# Reading a nanobody interface, one change at a time

The target is a DUF3006 domain-containing protein from Gemmatimonadota.

Target sequence: MNRTWTVDSIEEGIASVQDEEGRMTHVPAWLLPDGTREGDVVAVDRKESRGSVTLRLRIDRAATRAALDSSRQQLARLKGGDGGGDIEL

Starting nanobody, numbered sequentially along the chain: QVQLQESGGGLVQAGGSLRLSCAASGTISNLNFYGWYRQAPGKEREFVATIDWTGLANYADSVKGRFTISRDNAKNTVYLQMNSLKPEDTAVYYCAVIPLLSLLSRGSSAYWGQGTQVTVSS

In silico complex, binder last:
Amino acid sequence: MNRTWTVDSIEEGIASVQDEEGRMTHVPAWLLPDGTREGDVVAVDRKESRGSVTLRLRIDRAATRAALDSSRQQLARLKGGDGGGDIEL
Amino acid sequence: QVQLQESGGGLVQAGGSLRLSCAASGTISNLNFYGWYRQAPGKEREFVATIDWTGLANYADSVKGRFTISRDNAKNTVYLQMNSLKPEDTAVYYCAVIPLLSLLSRGSSAYWGQGTQVTVSS
């Protein structure tokens, strides 16, 4: 099972992360790779075998950069609605 | 939900300066962009500037070198310093907060302020 977490904040040994469905959860900061910063996309690979679970967590710097680049292009084209509303590209 | 309030607009002579402020209130993700957009009468709203949570800014070509966007995360406030103003800069200026994940999740919403009028006389 492969998931991604976007790191929202890291404070006092606890990281707040958001999953692909927009749900927030908290994990111990020691679970994350060294060098993880707010805004990083972390790839989470989970394997289960015989009642044990192995997790591999990796900072995905290419995904992080791609998300930021795409976002800046979308923001430059954002038009808005009548005093607010959905993002339209 | 996030509420935004712009201030600092007004009437200024060409070549003058104004500083716009926009205060955000409510619950908002730290991973966001603040933006300034403007709309002149009879025209579509257009991009002016954005700034991400690390302070990295992006500008429309028409304002580069004259406008500076900045943010104060402790006050949940974004600013637009507008120098060397031209009559073409006359518009209602809107601030926006756009969470990163709203941009990655199609159909999510940006949050907009009510706008502040900037009028540059010749």

The structures here are computed, and each verdict on binding comes from scoring those modelled interfaces, not from a laboratory measurement.

## 1. p.Ser29Arg, p.Leu56Tyr, p.Ser109Thr

This variant changed CDR1, CDR2 and CDR3 together, and predicted binding was unchanged, so the starting nanobody remained the template. Binder Ser29 had hydrogen-bonded to target Asp8; Arg29 formed a salt bridge with it instead. Binder Leu56 had only grazed target Arg72, whereas Tyr56 lay firmly against it. At 109, light contact with target Gly85 and Ile87 became light contact with Asp86 and Ile87. Both Ser and Arg can pair with an acid such as Asp8, which may be why little was gained or lost.

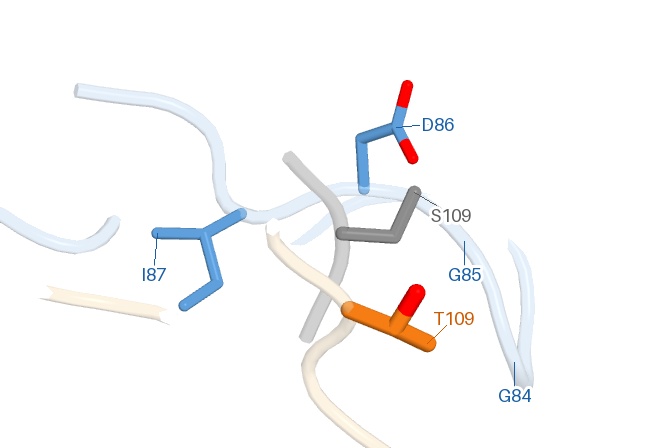
Close-up of p.Ser109Thr near target Gly84, Gly85, Asp86 and Ile87, with the old side chain in gray, the new one in orange and the target's residues in blue. Dashes in these pictures mark polar contacts in a single prediction; some don't hold up in repeat predictions, and the text doesn't count them.

## 2. p.Thr50Asp, p.Ile98Leu, p.Ser102Trp

With one change in CDR2 and two in CDR3, this variant underperformed the template in silico and was set aside. In the template, binder Thr50 rested on target Leu75, Ile98 nestled against Leu75 and Leu78, and Ser102 made slight contact with Ile87. None of the three replacements could be placed reliably, so the contacts do not explain the loss. One suspicion is Asp50, which would bring a negative charge to a greasy leucine.

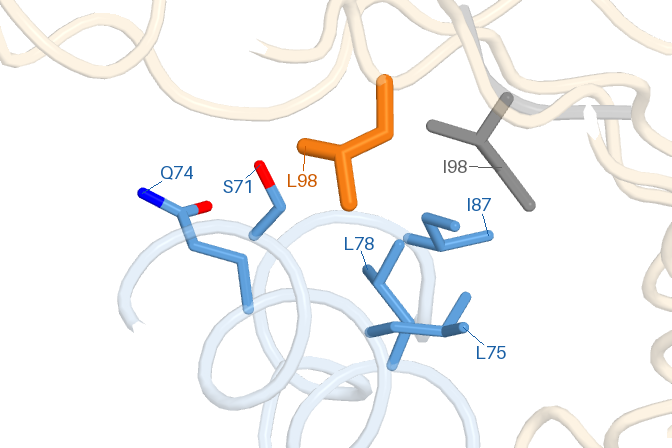
Close-up of p.Ile98Leu near target Ser71, Gln74, Leu75, Leu78 and Ile87.

## 3. p.Gly107Met

This single CDR3 change was predicted to be tolerated: the result matched the template, which stayed in place. Binder Gly107 had made only a glancing contact with target Asp86, and Met107 made no lasting contact at all. Where a residue contributes so little, a larger side chain may simply have nothing to disturb.

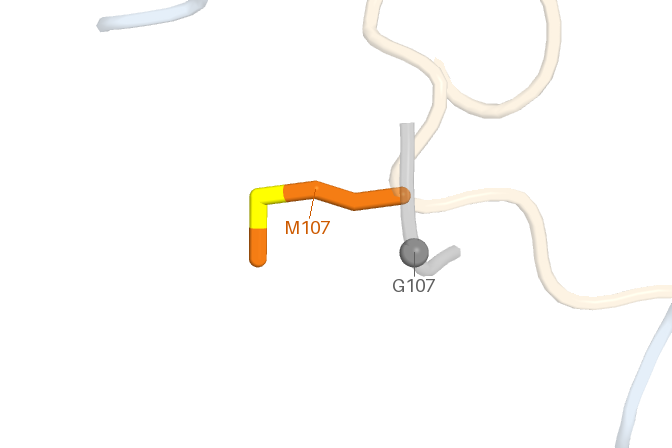
Close-up of p.Gly107Met, with the old binder laid onto the new pose and no target residue close enough to be drawn.

## 4. p.Leu31Phe, p.Leu56Ile, p.Ser108Arg

The modelled interface deteriorated with this trio, and the template was kept. Binder Leu31, in CDR1, had sat against target Asp8, Glu38 and Gly39. Leu56, in CDR2, had skimmed Arg72, and Ser108, in CDR3, had shared a backbone-to-backbone hydrogen bond with Ile87. The new side chains had no dependable position in the model. Phe31 would place a bulky, nonpolar ring beside two acids, a plausible mismatch, but the three changes cannot be separated.

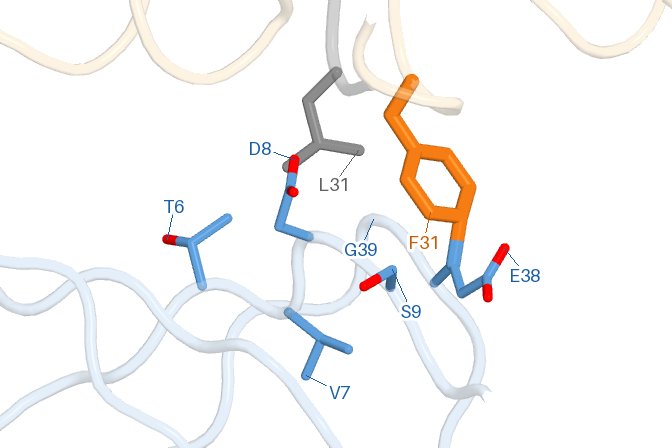
Close-up of p.Leu31Phe near target Thr6, Val7, Asp8, Ser9, Glu38 and Gly39.

## 5. p.Trp53Lys, p.Leu56Arg, p.Asn58Glu

All three changes fell in CDR2, and together they reduced predicted binding, leaving the template as it was. Binder Trp53 had covered target Leu68, while Leu56 and Asn58 had each made marginal contact with Arg72. The model gave no trustworthy placement for Lys53, Arg56 or Glu58. Losing a broad aromatic surface over Leu68 may have mattered, since lysine is a poorer partner for a leucine.

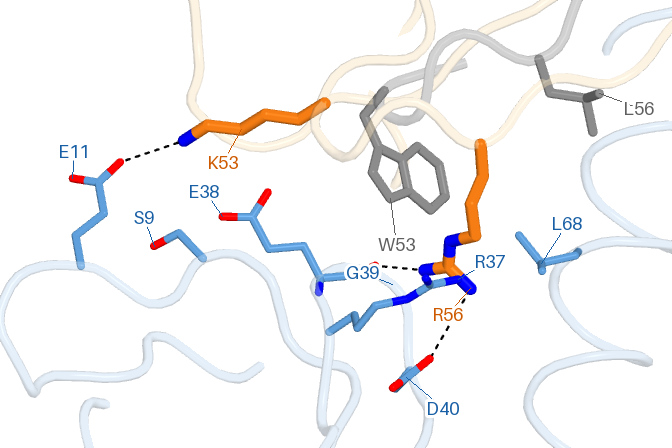
Close-up of p.Trp53Lys and p.Leu56Arg near target Ser9, Glu11, Arg37, Glu38, Gly39, Asp40 and Leu68.

## 6. p.Ser108Leu

On its own, this CDR3 change left predicted affinity unchanged, and the template stood. Binder Ser108 had paired backbone to backbone with target Ile87. Leu108 lost that hydrogen bond and made only faint contact with Ile87 and Leu89. Perhaps the new nonpolar contacts, though weak, offset the missing bond.

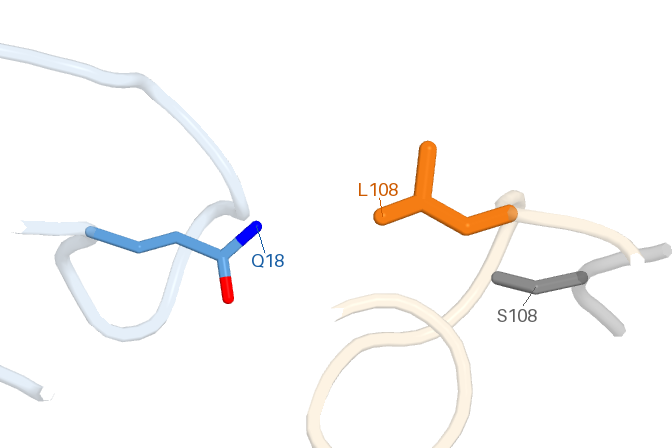
Close-up of p.Ser108Leu, with target Gln18 drawn.

## 7. p.Leu101Tyr, p.Ser102Tyr, p.Leu104Thr

Three CDR3 changes gave a variant level with the template in silico, so nothing was carried forward. Tyr101 held the same contact with target Gln18 that Leu101 had made. Ser102's slight touch on Ile87 disappeared with Tyr102. Leu104 had leaned on Ala67, while Thr104 only brushed Gln18 and Ser71. Elsewhere, binder Arg45 came to rest against target Lys79. The modest rearrangement fits a neutral result: tyrosine, like leucine, is large enough to cover Gln18.

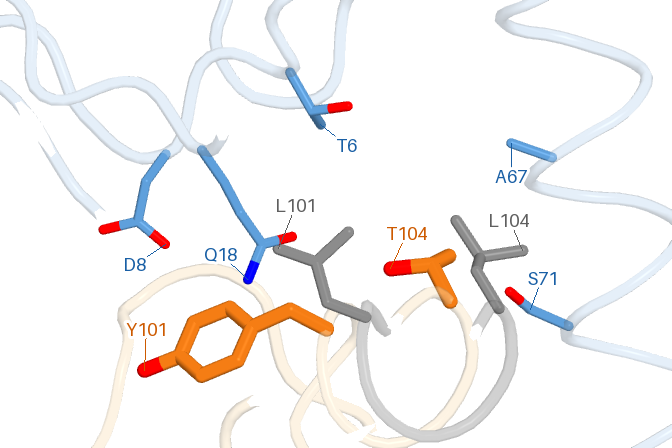
Close-up of p.Leu101Tyr and p.Leu104Thr near target Thr6, Asp8, Gln18, Ala67 and Ser71.

## 8. p.Leu31Phe, p.Phe33Arg, p.Ile98Phe

This variant, with two changes in CDR1 and one in CDR3, was predicted to be damaging; the template was retained. Leu31 had lain along target Asp8, Glu38 and Gly39. Phe33 had pressed against Ser71 and Leu75, and Ile98 against Leu75 and Leu78. No replacement settled into a reliable position. Arg33 would put a charge where an aromatic ring had met Leu75, which is one likely cost among three entangled changes.

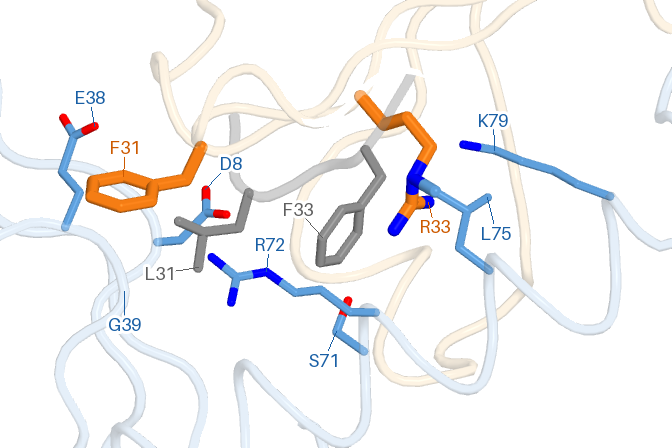
Close-up of p.Leu31Phe and p.Phe33Arg near target Asp8, Glu38, Gly39, Ser71, Arg72, Leu75 and Lys79.

## 9. p.Phe33Lys, p.Ser108Arg, p.Ser109Asn

Here one CDR1 change joined two in CDR3, and the variant came out worse than the template, which therefore stayed. Binder Phe33 had contacted target Ser71 and Leu75, Ser108 had held its backbone hydrogen bond to Ile87, and Ser109 had lightly met Gly85 and Ile87. The modelled positions of all three new residues were too uncertain to interpret. Lys33, like an arginine there, would swap an aromatic surface for a positive charge, so a poorer fit to Leu75 is a reasonable guess.

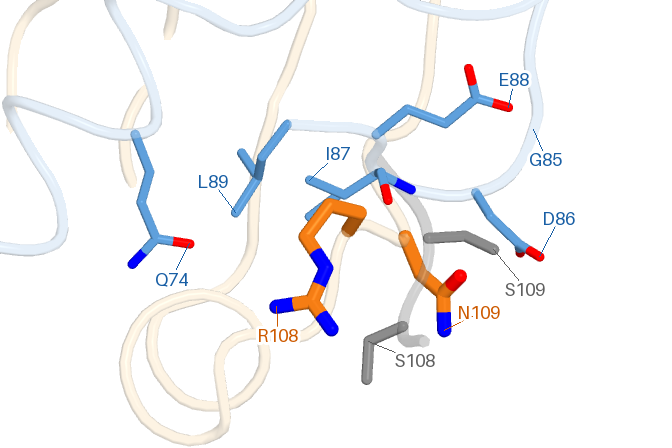
Close-up of p.Ser108Arg and p.Ser109Asn, with the variant laid onto the earlier design's pose, near target Gln74, Gly85, Asp86, Ile87, Glu88 and Leu89.

## 10. p.Leu31Thr

This single CDR1 change greatly improved predicted binding, and the variant became the new template. Binder Leu31 had touched target Asp8, Glu38 and Gly39 without hydrogen bonding. Thr31 hydrogen-bonded to Asp8 while still resting on Asp8 and Glu38. Next to it, binder Asn30 gained hydrogen bonds to target Glu11 and Glu38 and contact with Ser9, although Ser29 lost its hydrogen bond to Asp8. The likely reason is polarity: threonine can hydrogen-bond in this acidic patch, and leucine's side chain cannot.

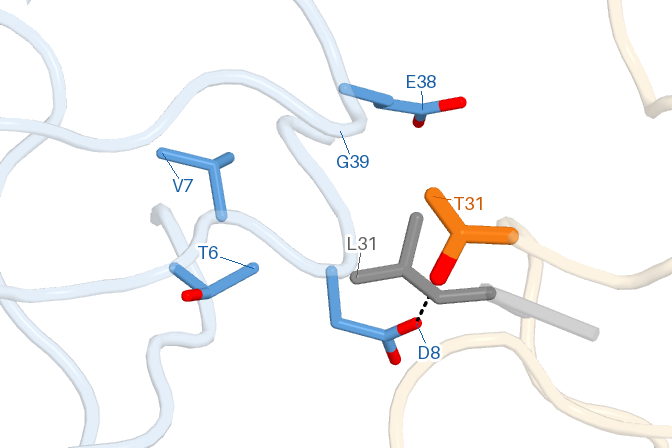
Close-up of p.Leu31Thr near target Thr6, Val7, Asp8, Glu38 and Gly39.

## 11. p.Asn30Ser, p.Thr31Val, p.Phe33Tyr

Applied to the new template, these three CDR1 changes sharply reduced predicted binding, and none was kept. Binder Asn30 had bonded to target Glu11 and Glu38 and touched Ser9; Ser30 kept only the hydrogen bond to Glu38. Val31 retained contact with Glu38 but lost everything Thr31 had made with Asp8. Tyr33 preserved Phe33's contacts with Ser71 and Leu75. Binder Trp53 also came away from Glu38 and Gly39, while Ser29 regained Asp8 and Leu100 reached Leu68. Valine is nearly threonine's size but its side chain cannot hydrogen-bond, which may account for part of the drop.

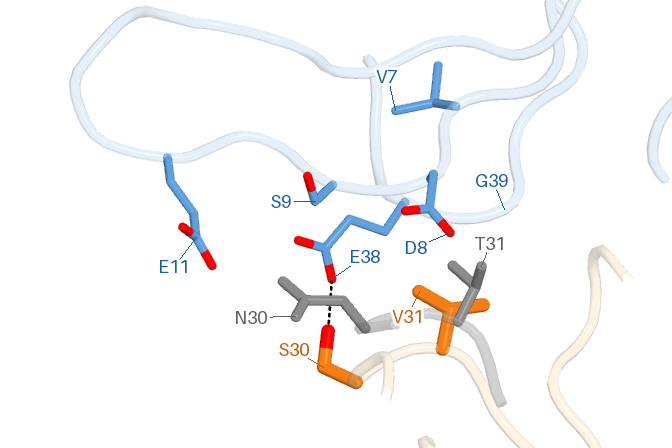
Close-up of p.Thr31Val and p.Asn30Ser near target Val7, Asp8, Ser9, Glu11, Glu38 and Gly39.

## 12. p.Asp52Leu, p.Ser108Trp, p.Tyr111Gln

This variant, altered in CDR2 and twice in CDR3, underperformed the template, which was left unchanged. Binder Asp52 had formed a salt bridge with target Arg72; Leu52 merely grazed Leu68. Trp108 gave up the backbone pairing with Ile87 but gained a hydrogen bond to Gln74 and contact with Leu75 and Leu78. Tyr111's contact with Gly84 vanished with Gln111. Hydrogen bonds from binder Trp53 to Glu38 and from Leu103 to Gln74 were lost too, while Phe33 newly met Arg72. Leucine carries no charge to answer Arg72, so the broken salt bridge is one candidate cause.

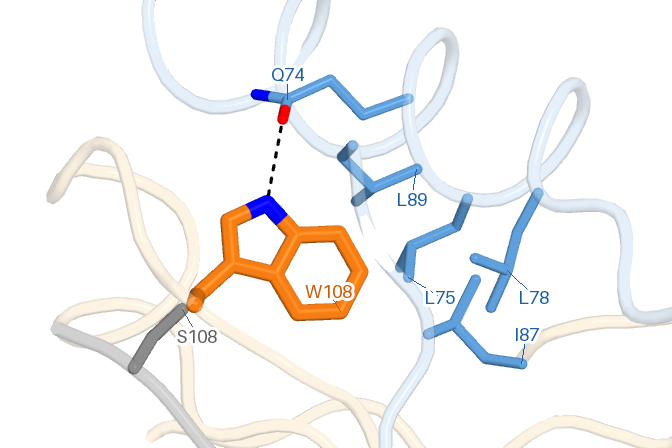
Close-up of p.Ser108Trp near target Gln74, Leu75, Leu78, Ile87 and Leu89.

## 13. p.Leu101Ala, p.Leu104Arg, p.Ser108Gly

With these three CDR3 changes the modelled interface improved clearly, and the variant became the template. Binder Leu101 had spread over target Thr6, Asp8, Gln18 and Met24; Ala101 instead made a hydrogen bond to Gln18 through its own backbone. Leu104 had sat on Ala67, whereas Arg104 hydrogen-bonded to Thr6. Gly108 preserved the backbone pairing with Ile87. Ser29 recovered its bond to Asp8, Thr31 added one to Asp8's backbone and Ser105 gained one to Gln18, at the cost of Asn30's contact with Ser9. Arginine's polar side chain may suit Thr6 better than leucine did, but the gain belongs to the trio.

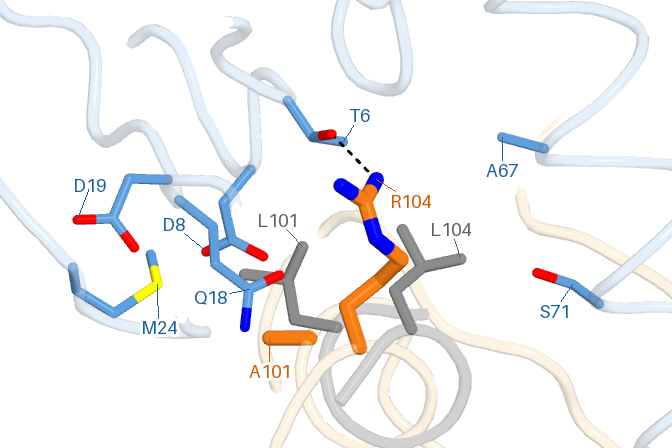
Close-up of p.Leu101Ala and p.Leu104Arg near target Thr6, Asp8, Gln18, Asp19, Met24, Ala67 and Ser71.

## 14. p.Leu100Pro, p.Leu103Tyr, p.Gly108Pro

Three more CDR3 changes were predicted to be severely damaging, and the template held. Binder Leu100 had made faint contact with target Thr6, Gly39 and Ser71; Pro100 moved onto Glu38. Leu103 had covered Ser71, Gln74 and Leu75, while Tyr103 met Leu68 and Ser71 and hydrogen-bonded to Ser71 through its backbone. Pro108 exchanged the backbone bond to Ile87 for contact with Gln74 and Leu75. The whole pose shifted: Arg104 now rested on Thr6, and Ser29, Asn30 and Thr31 lost hydrogen bonds to Asp8, Glu11 and Asp8 respectively. Proline's rigid backbone may have contributed, though the changes remain unseparated.

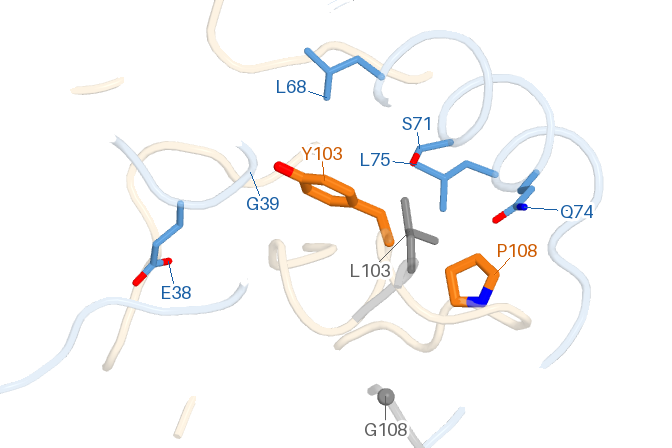
Close-up of p.Leu103Tyr and p.Gly108Pro, with the old binder laid onto the new pose, near target Glu38, Gly39, Leu68, Ser71, Gln74 and Leu75.

## 15. p.Ile98Ser

This lone CDR3 change caused a large fall in predicted affinity, so the template kept its isoleucine. Binder Ile98 had lain snugly against target Leu75 and Leu78; Ser98 made only slight contact with either. The salt bridge between binder Glu44 and target Lys79 was also lost, while Arg104 gained contact with Thr6. Serine is small and polar, a poor substitute for a bulky nonpolar side chain facing two leucines.

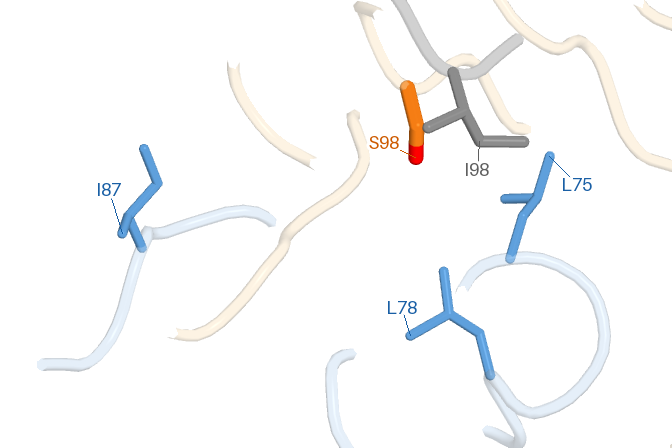
Close-up of p.Ile98Ser near target Leu75, Leu78 and Ile87.

## 16. p.Thr31Ser, p.Asn58Glu, p.Gly108Asn

Spread across all three CDRs, these changes left the variant far behind the template in silico, and it was dropped. Ser31 kept the hydrogen bond to the backbone of target Asp8 but lost Thr31's other bond to Asp8 and its contacts with Asp8 and Glu38. Glu58 stayed against Arg72, just as Asn58 had. Asn108 lost the backbone pairing with Ile87, and binder Ala110 lost its own with Gly85, as did Ser105 its bond to Gln18. Serine lacks threonine's methyl group, which could explain the thinner contact at 31, but not the whole decline.

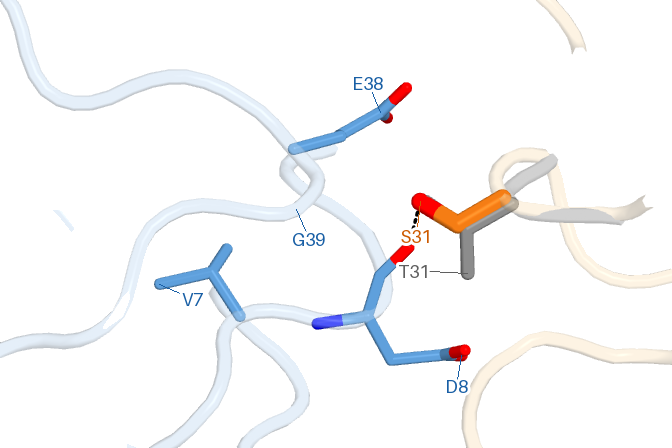
Close-up of p.Thr31Ser near target Val7, Asp8, Glu38 and Gly39.

## 17. p.Phe33Val

Changing only this CDR1 residue made predicted binding far worse, and the template was retained. Binder Phe33 had rested on target Ser71 and Leu75; Val33 could not be positioned with any assurance. Valine is smaller and not aromatic, so it probably covers too little of this surface.

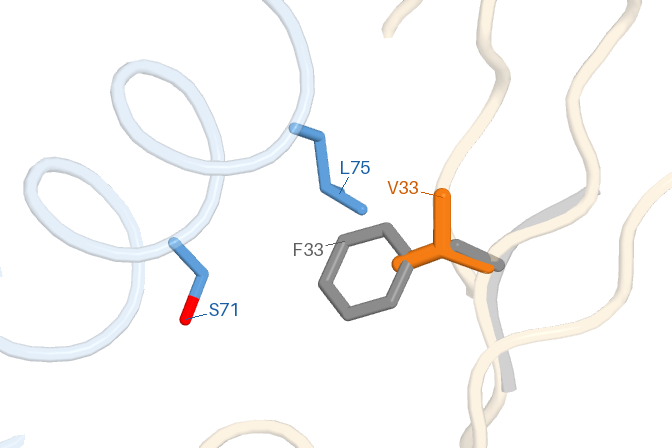
Close-up of p.Phe33Val near target Ser71 and Leu75.

## 18. p.Ser29Phe, p.Leu100Ser, p.Ser109Asn

One CDR1 change and two in CDR3 produced a steep predicted loss, and the template was not replaced. Binder Ser29 had hydrogen-bonded to target Asp8; Phe29 lay over Asp8, Gln18 and Met24 instead. Ser100 and Asn109 made only light contacts, much as Leu100 and Ser109 had. Hydrogen bonds from Asn30 to Glu11, Trp53 to Glu38 and Ser105 to Gln18 all disappeared, although Ala101 gained contact with Gln18. Phenylalanine's side chain cannot hydrogen-bond to Asp8 as serine's did, which may be part of the cost.

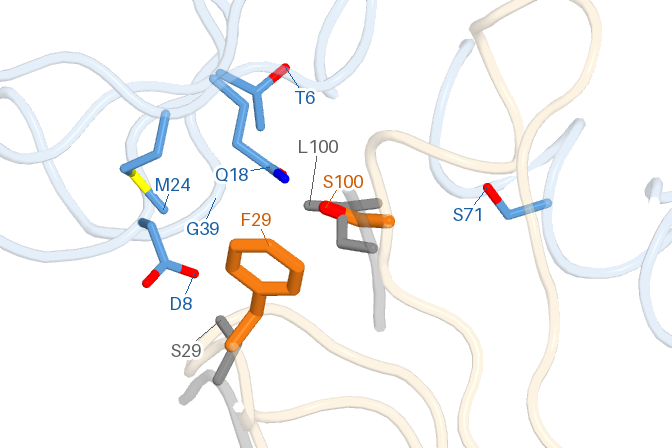
Close-up of p.Ser29Phe and p.Leu100Ser near target Thr6, Asp8, Gln18, Met24, Gly39 and Ser71.

## 19. p.Thr31His, p.Phe33Val, p.Arg104Glu

This variant, with two CDR1 changes and one in CDR3, was predicted to bind far worse than the template, which was kept. Binder Thr31 had bonded to target Asp8, Phe33 had contacted Ser71 and Leu75, and Arg104 had hydrogen-bonded to Thr6. None of the replacements was placed reliably. Val33 was already heavily damaging by itself, so it probably accounts for much of the loss; the effects of His31 and Glu104 remain unknown.

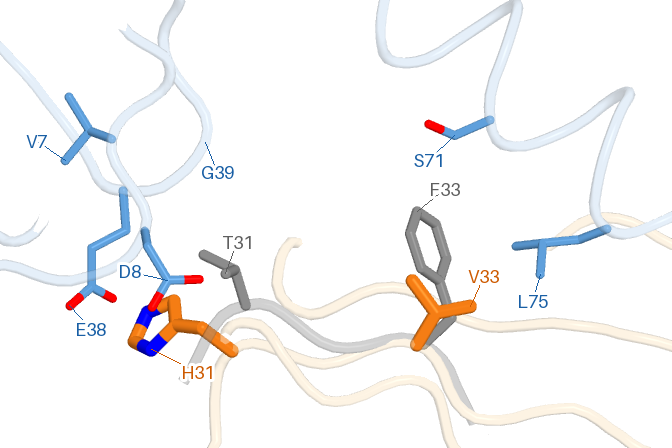
Close-up of p.Thr31His and p.Phe33Val, with the variant laid onto the earlier design's pose, near target Val7, Asp8, Glu38, Gly39, Ser71 and Leu75.

## The design that remained

The best design overall was the variant from section 13, which carries p.Leu31Thr, p.Leu101Ala, p.Leu104Arg and p.Ser108Gly. It far outperformed the starting nanobody in silico, though its modelled interface is only moderately certain.

Final nanobody: QVQLQESGGGLVQAGGSLRLSCAASGTISNTNFYGWYRQAPGKEREFVATIDWTGLANYADSVKGRFTISRDNAKNTVYLQMNSLKPEDTAVYYCAVIPLASLRSRGGSAYWGQGTQVTVSS

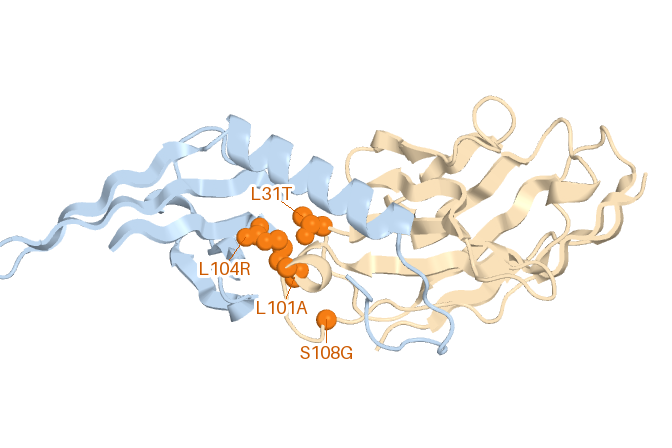
The whole final complex, with the target in pale blue, the binder in pale orange and the side chains that differ from the start as orange spheres.

## What this target wants from a binder

The predictions favor two kinds of chemistry side by side. Around target Leu75 and Leu78, they favor nonpolar bulk. Binder position 33 wants an aromatic: valine alone was heavily damaging, and lysine and arginine appeared only in losing groups. Tyrosine kept the contacts, but its group also lost, so it remains unsettled. Position 98 wants a large nonpolar residue; isoleucine served well and serine alone failed badly, while leucine and phenylalanine were never tested alone.

Around target Asp8, Glu11 and Glu38, the predictions favor small polar side chains that can hydrogen-bond. Threonine at 31 has the clearest support, having brought a large gain by itself. Phenylalanine, valine, serine and histidine there all sat in losing combinations. Asparagine at 30 and serine at 29 appear to help, with arginine at 29 tolerated in a neutral group.

In CDR3, alanine at 101, arginine at 104 and glycine at 108 improved the prediction only as a set. Position 108 can pair with target Ile87 through its backbone, yet leucine lost that bond without penalty in the starting design, so the pairing is not clearly essential. Proline, asparagine, arginine and tryptophan there came only in losing groups.

What the predictions advise against most firmly is shrinking the nonpolar residues at 33 and 98. Greasy side chains facing the acidic patch look risky too, though the evidence beyond position 31 is mixed with other changes.